Designing a minibinder against the toxin RelE

The binder covers a face of the addiction module toxin RelE from Hyphomicrobiales, where strands bearing hydrophobic side chains are bordered by arginine-bearing loops and short stretches of helix. It is a 77-residue minibinder that meets this surface with an N-terminal loop and two helices. All structures here are models, and every effect on binding is a computational judgment of the modelled interface, not a measurement.

Target sequence: MKVVRLKPYMRAMKSLGLGEQAQVQIESVIAKAPDAHPMIRGLRGVRKARFPLPGRGKSGGGRAIYYVAIAPGLLFMMTAYPKNERDDLSPEQRKAILEAIAGIKGVEP

Starting binder sequence: SDYDDFNIEDIELDLKELKALLKEAEKDFKEALKFRKTNKLSKEEEEEYDDIESFFKGLIKFLKKQIKKEKKRLAAQ

In silico complex, binder last:
Amino acid sequence: MKVVRLKPYMRAMKSLGLGEQAQVQIESVIAKAPDAHPMIRGLRGVRKARFPLPGRGKSGGGRAIYYVAIAPGLLFMMTAYPKNERDDLSPEQRKAILEAIAGIKGVEP
Amino acid sequence: SDYDDFNIEDIELDLKELKALLKEAEKDFKEALKFRKTNKLSKEEEEEYDDIESFFKGLIKFLKKQIKKEKKRLAAQ
């Protein structure tokens, strides 16, 4: 399987402090079992793989989004980001959490 | 777009492979657009789909260009 690195992926990995050796290591894990990681909802060929980040706890880490083309066996590395950079809370959920926090800050339980 | 610069010089695809990849990419792009239009996505999913759509647009554009180039090369032989 041949790996193709896209510009947003290369830029993101540089920003995360992950050089060539780390990139190859992550890409090798994915290339050995490209179907082992969760699919993006609604798409069969696009997946999100977790990878560890130095200085992050057990709940932290990086995500890489990739596309697998079966013919001719290509792996496109599209982008990457740390877990906390992309909040998966809806605007309503975020508002509810902020309101709950405001209530706690101003008042002793 | 950040996905407009495909540099896969080390990957040689013949005309059949280019057409097959284009067909696969176009199908997946259509599925992404349909899913996004007909489903409610989280904020994270919306950001993922922004990247996914930009990627497919870039890939499809690149493949169409490469198919045209390969057809020209073969016709000149």

Each trial makes one change to the working design, the best binder so far, which at first is the starting sequence.

1. What follows from changing glutamate 45 to glutamine, in the binder's second helix, where it packs against the target's Arg41 and forms a salt bridge with it? Predicted binding is sharply reduced. Gln45 only grazes Arg41. The two side chains are nearly the same size, so the missing negative charge is the likely cause.

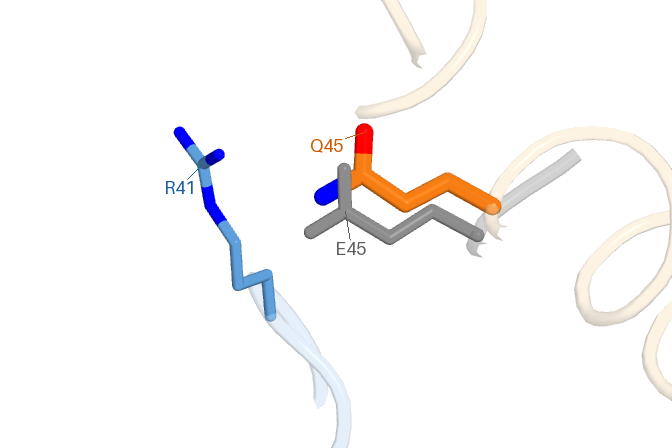
Glutamate 45 to glutamine beside the target's Arg41, with the old side chain gray, the new one orange and target residues blue. In every panel, a dashed line is a polar contact in that particular model; the text follows the consensus of the predictions, so the two can differ.

2. Tyr3, in the binder's N-terminal loop, packs against the target's Leu6, Pro8 and Met78 and hydrogen-bonds to the Met78 backbone. How does tyrosine 3 to phenylalanine fare? The change is predicted to weaken binding. Phe3 makes no lasting contact, and the binder's Asp2 loses its salt bridge to the target's Arg11. The hydroxyl probably anchors the ring, and with it this end of the loop.

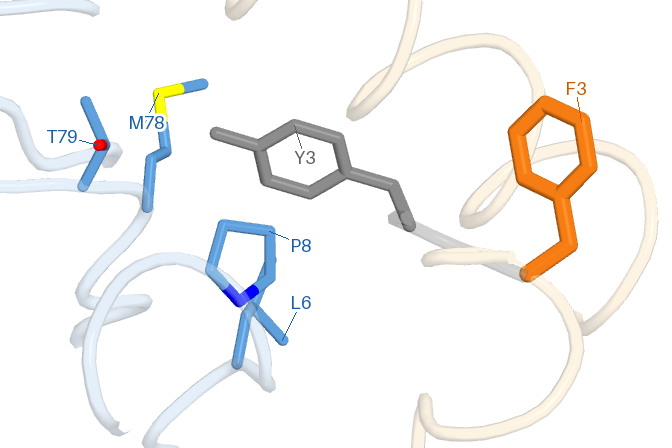
Tyrosine 3 to phenylalanine, with the target's Leu6, Pro8, Met78 and Thr79.

3. What about isoleucine 8 to tyrosine, at a loop position that rests on the target's Val4? Predicted binding is unchanged. Tyr8 lies against the target's Leu6 instead, while the binder's Ile11 loses touch with the target's Leu74. The ring seems to trade one hydrophobic contact for another, and Ile8 stays.

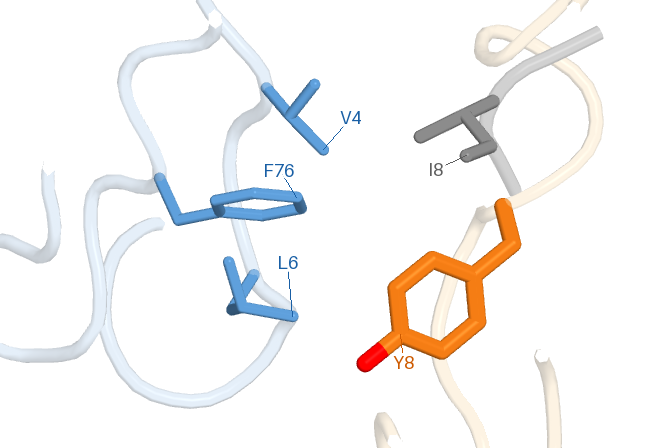
Isoleucine 8 to tyrosine, with the target's Val4, Leu6 and Phe76.

4. In the first helix, the binder's Glu24 packs against the target's Ala69. What does glutamate 24 to glutamine do? Predicted binding is improved, and Gln24 enters the working design. It keeps that contact and hydrogen-bonds to the target's Tyr67 and the backbone of Val68 and Ile70. The binder's Leu21 also reaches the target's Phe76, though two contacts elsewhere lapse. This uncharged patch probably suits a neutral side chain better than a carboxylate.

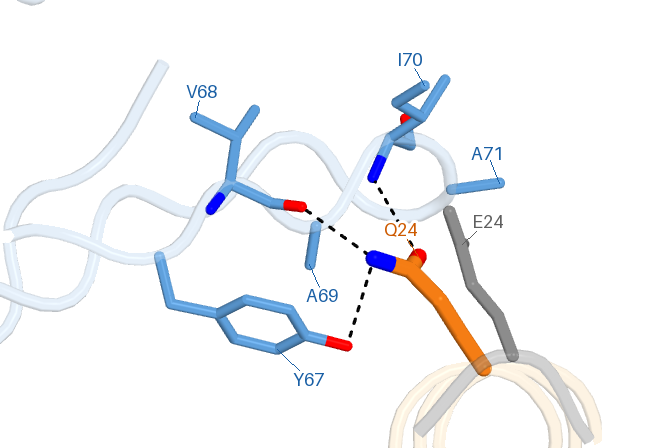
Glutamate 24 to glutamine, with the target's Tyr67, Val68, Ala69, Ile70 and Ala71.

5. How does the first helix take lysine 27 to proline, at a position with no lasting target contact? Predicted binding stays level. Pro27 makes no contact either, and a salt bridge to the target's Lys7 passes from the binder's Asp4 to Asp5. Proline usually strains a helix, but no cost to the interface shows here. Lys27 is retained.

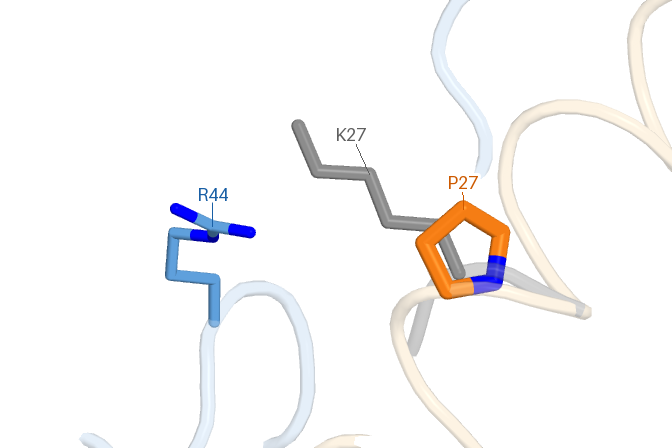
Lysine 27 to proline, with the target's Arg44.

6. Glu47, in the binder's second helix, has no persistent target contact in the working design. What comes of glutamate 47 to histidine? This is predicted to strengthen binding and is carried forward. His47 packs against the target's Arg86 and Ser90 and hydrogen-bonds to the backbone of Asp88 and Ser90, while the binder's Glu44, Glu48 and Asp51 each gain a packing contact. A largely neutral ring that can donate hydrogen bonds probably fits this loop, with its two aspartates, better than another acid does.

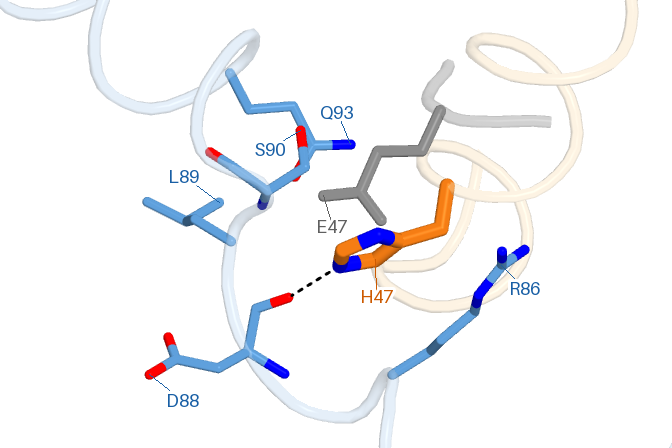
Glutamate 47 to histidine, with the target's Arg86, Asp88, Leu89, Ser90 and Gln93.

7. The binder's Phe35, late in the first helix, lies against the target's Arg41 and Gly42. What is the effect of phenylalanine 35 to tyrosine? Predicted binding is reduced. Tyr35 keeps both contacts and adds a hydrogen bond to Arg41, so the contacts do not explain the loss. An extra hydrogen bond need not make a better interface.

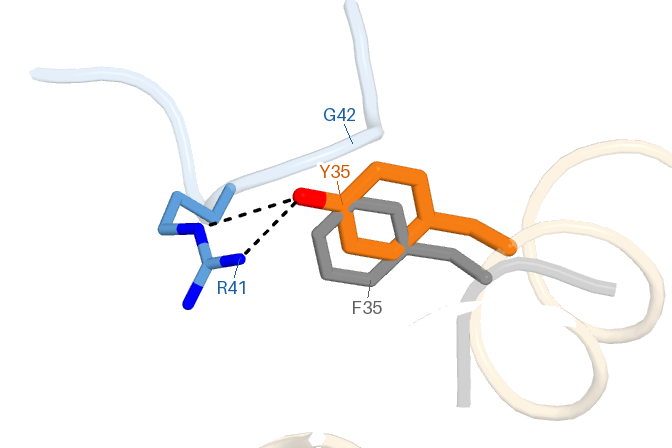
Phenylalanine 35 to tyrosine, with the target's Arg41 and Gly42.

8. And phenylalanine 35 to isoleucine, replacing the same ring over the target's Arg41 and Gly42? Predicted binding falls steeply. Ile35 touches the target's Arg41 and Leu43 but leaves Gly42. Nearby binder residues gain contacts, while the binder's His47 loses both its hydrogen bonds to the target backbone. A branched side chain probably cannot lie flat over the glycine as a ring can, and the binder seems to shift in response.

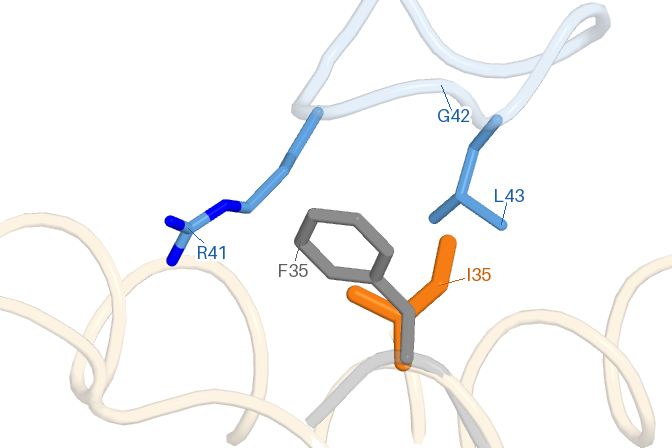
Phenylalanine 35 to isoleucine, with the target's Arg41, Gly42 and Leu43.

9. What happens with phenylalanine 35 to tryptophan, which offers the target's Arg41 and Gly42 a larger ring system? The change is predicted to weaken binding. Trp35 touches the same two residues, leaving no obvious cause in the contacts. Together with the tyrosine and isoleucine results, this suggests a site sensitive to both size and shape.

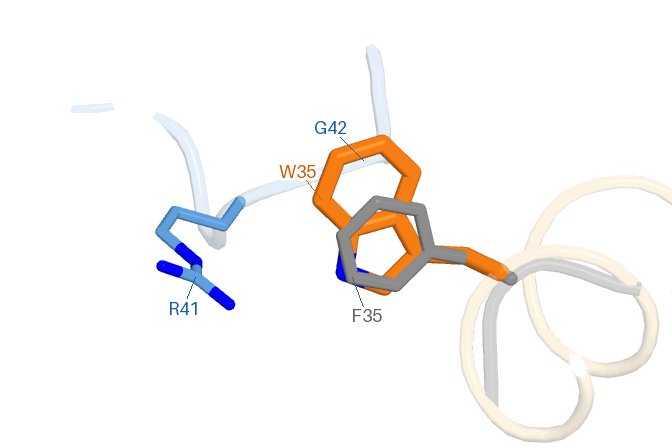
Phenylalanine 35 to tryptophan, with the target's Arg41 and Gly42.

10. Asp2, near the binder's N-terminus, packs against the target's Pro8 and forms a salt bridge with Arg11. Where does aspartate 2 to alanine leave the design? Predicted binding is essentially the same. Ala2 merely brushes the target's Lys7, Pro8 and Arg11. A salt bridge at a flexible chain end may be worth little, since water competes for both charges. Asp2 remains.

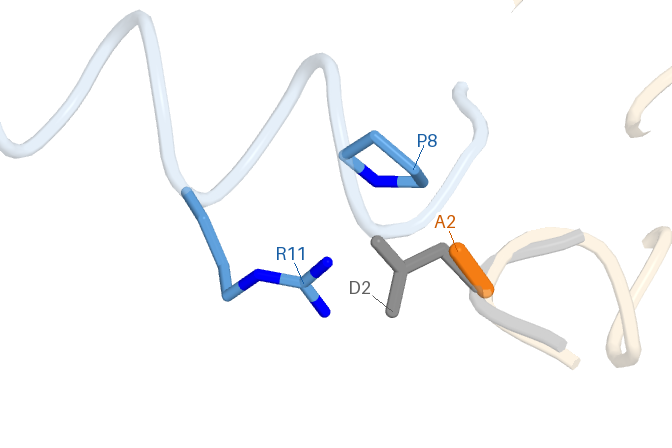
Aspartate 2 to alanine, with the target's Pro8 and Arg11.

11. In the second helix, the binder's Glu48 touches the target's Ile40 and pairs with the target's Lys48. What results from glutamate 48 to aspartate? Predicted binding is improved, and the working design takes Asp48. It forms salt bridges with both Lys48 and Arg86, hydrogen-bonds to Tyr81 and packs against Ile65, although the binder's His47 gives up a hydrogen bond. The shorter side chain appears to place the same charge better between two basic partners.

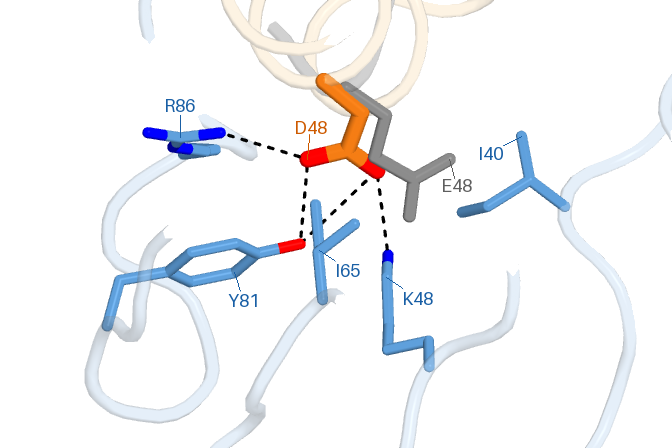
Glutamate 48 to aspartate, with the target's Ile40, Lys48, Ile65, Tyr81 and Arg86.

12. One turn away, the binder's Glu44 forms a salt bridge with the target's Lys48, hydrogen-bonds to Tyr81, meets Arg86 through packing and a backbone hydrogen bond, and sits near the like-charged Asp87. How does glutamate 44 to aspartate compare? Here predicted binding is reduced. Asp44 keeps only the packing against Arg86, and the binder's Lys43 and Asp48 lose contacts too. The shorter acid probably cannot reach the target's Lys48 and Tyr81.

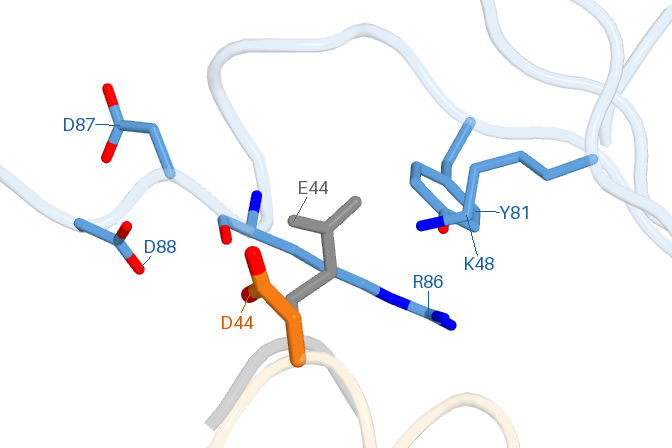
Glutamate 44 to aspartate, with the target's Lys48, Tyr81, Arg86, Asp87 and Asp88.

13. What does phenylalanine 56 to leucine do, where the binder's second helix packs against the target's Val46 and Tyr67? It makes no real difference to predicted binding. Leu56 holds Tyr67 but not Val46, and the backbone of the binder's Ala25 gains a hydrogen bond to Tyr67. A smaller hydrophobic side chain seems sufficient, but Phe56 stays.

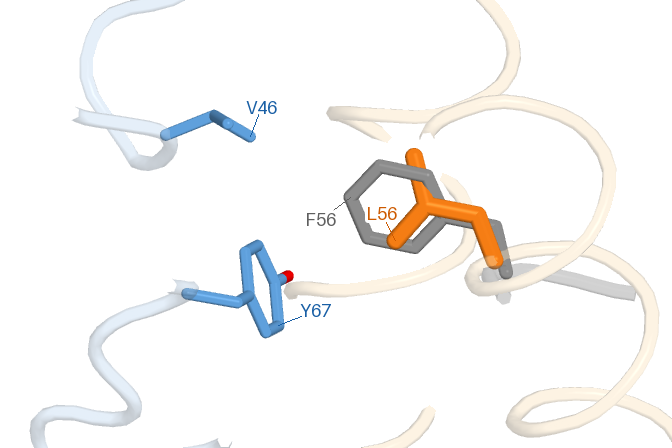
Phenylalanine 56 to leucine, with the target's Val46 and Tyr67.

14. Phenylalanine 35 to glutamate puts an acid where the binder's ring covers the target's Arg41 and Gly42. What is the result? Binding is predicted to weaken. Glu35 forms no salt bridge with Arg41 and touches only the target's Leu43. The binder's Tyr49 loses its hydrogen bond to the Arg41 backbone, and its Ile52 loses packing. A nearby opposite charge apparently cannot replace the fit of the phenyl ring.

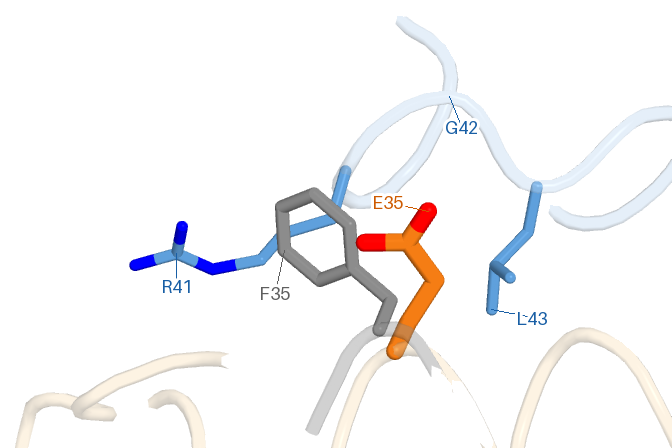
Phenylalanine 35 to glutamate, with the target's Arg41, Gly42 and Leu43.

15. The binder's Gln24 packs against the target's Tyr67 and hydrogen-bonds to it and to the backbone of Val68 and Ile70. What follows from glutamine 24 to phenylalanine? Predicted binding is unchanged, so Gln24 is kept. Phe24 hardly meets Tyr67, while the binder's His47 gains hydrogen bonds and other contacts come and go. The gain in trial 4 may therefore owe more to removing the charge than to the amide's hydrogen bonds.

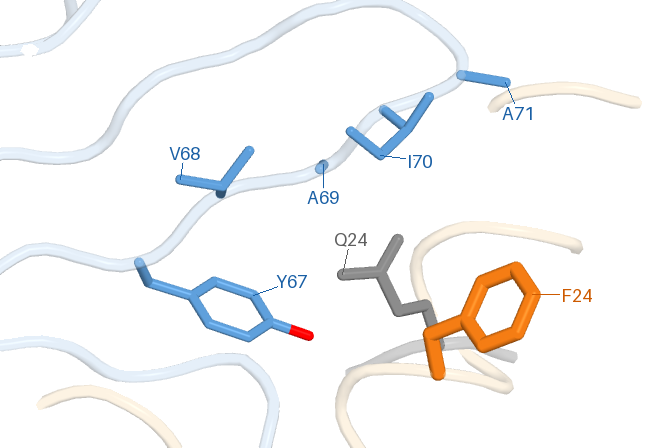
Glutamine 24 to phenylalanine, with the target's Tyr67, Val68, Ala69, Ile70 and Ala71.

16. How about alanine 32 to methionine, where the binder's first helix touches the target's Leu43? Predicted binding holds steady. Met32 packs against the same leucine, with only scattered contact shifts elsewhere. There seems to be room for the longer side chain but no new partner for it, and Ala32 remains.

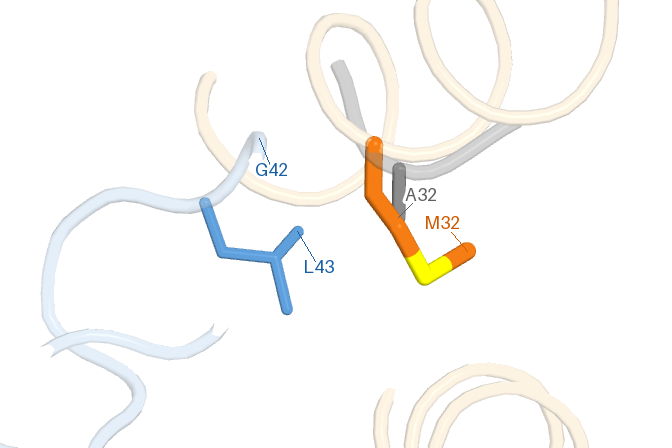
Alanine 32 to methionine, with the target's Gly42 and Leu43.

17. Glutamate 44 to serine replaces a binder acid that engages the target's Lys48, Tyr81 and Arg86 and lies close to Asp87. How does it fare? Predicted binding is reduced. Ser44 only skims Lys48, Arg86 and Asp87, and the binder's Lys43 loses two contacts. As with aspartate, the side chain is probably too short, and any relief from repulsion by Asp87 does not make up for it.

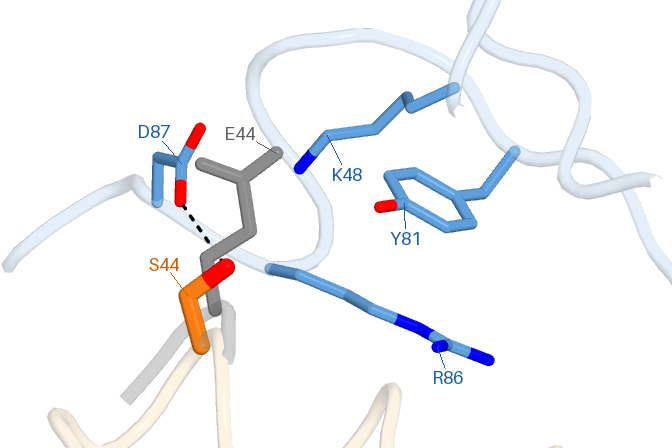
Glutamate 44 to serine, with the target's Lys48, Tyr81, Arg86 and Asp87.

18. The binder's Lys43, early in the second helix, lies along the target's Asp87, Asp88, Leu89 and Ser90 and hydrogen-bonds to the Asp88 backbone. What does lysine 43 to arginine bring? Predicted binding is about the same. Arg43 keeps the first three contacts but loses Ser90 and the hydrogen bond, while the backbone of the binder's His47 gains one to the target's Arg86. Either long, basic side chain seems to suit this loop, and Lys43 stays.

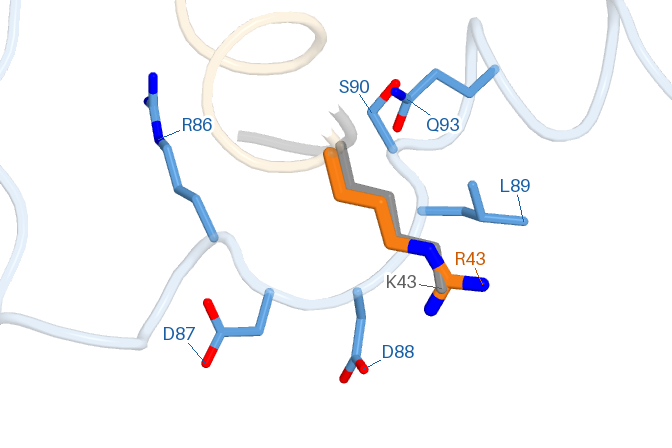
Lysine 43 to arginine, with the target's Arg86, Asp87, Asp88, Leu89, Ser90 and Gln93.

The best design overall carries glutamate 24 to glutamine, glutamate 47 to histidine and glutamate 48 to aspartate. Its predicted binding is greatly improved over the start, and its interface is modelled with confidence.

Final binder sequence: SDYDDFNIEDIELDLKELKALLKQAEKDFKEALKFRKTNKLSKEEEHDYDDIESFFKGLIKFLKKQIKKEKKRLAAQ

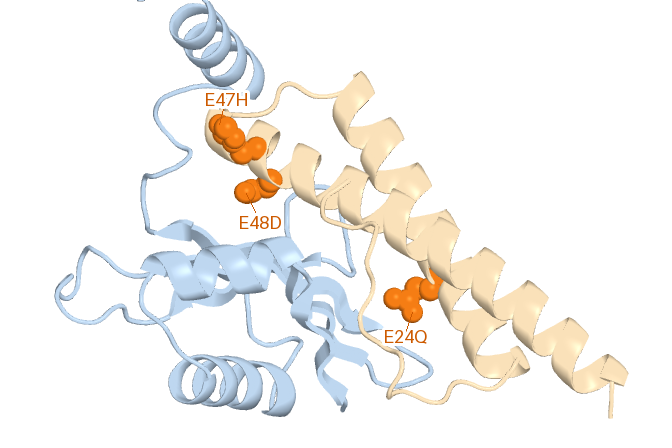
The whole final complex, with the target pale blue, the binder pale orange and the side chains that differ from the start as orange spheres.

Against RelE, the predictions favor acids of the right length facing the basic residues. These are binder Glu45 for the target's Arg41, the long Glu44 for Lys48 and Tyr81, and the short Asp48 between Lys48 and Arg86. Where the binder meets target backbone, they favor an uncharged residue at position 24, histidine at 47, tyrosine with its hydroxyl at 3, and phenylalanine at 35 over the target's Arg41 and Gly42.

The binder's Phe6, Tyr49, Ile52, Phe55 and Leu59 cover hydrophobic target residues including Leu6, Leu43, Val46, Phe76 and Met78, though no trial changes them. Binder positions 2, 8, 27, 32, 43 and 56 each tolerate the one alternative tried. The predictions argue against neutralizing Glu45, shortening Glu44, removing the Tyr3 hydroxyl, and replacing Phe35 with a larger ring, a branched side chain or an acid.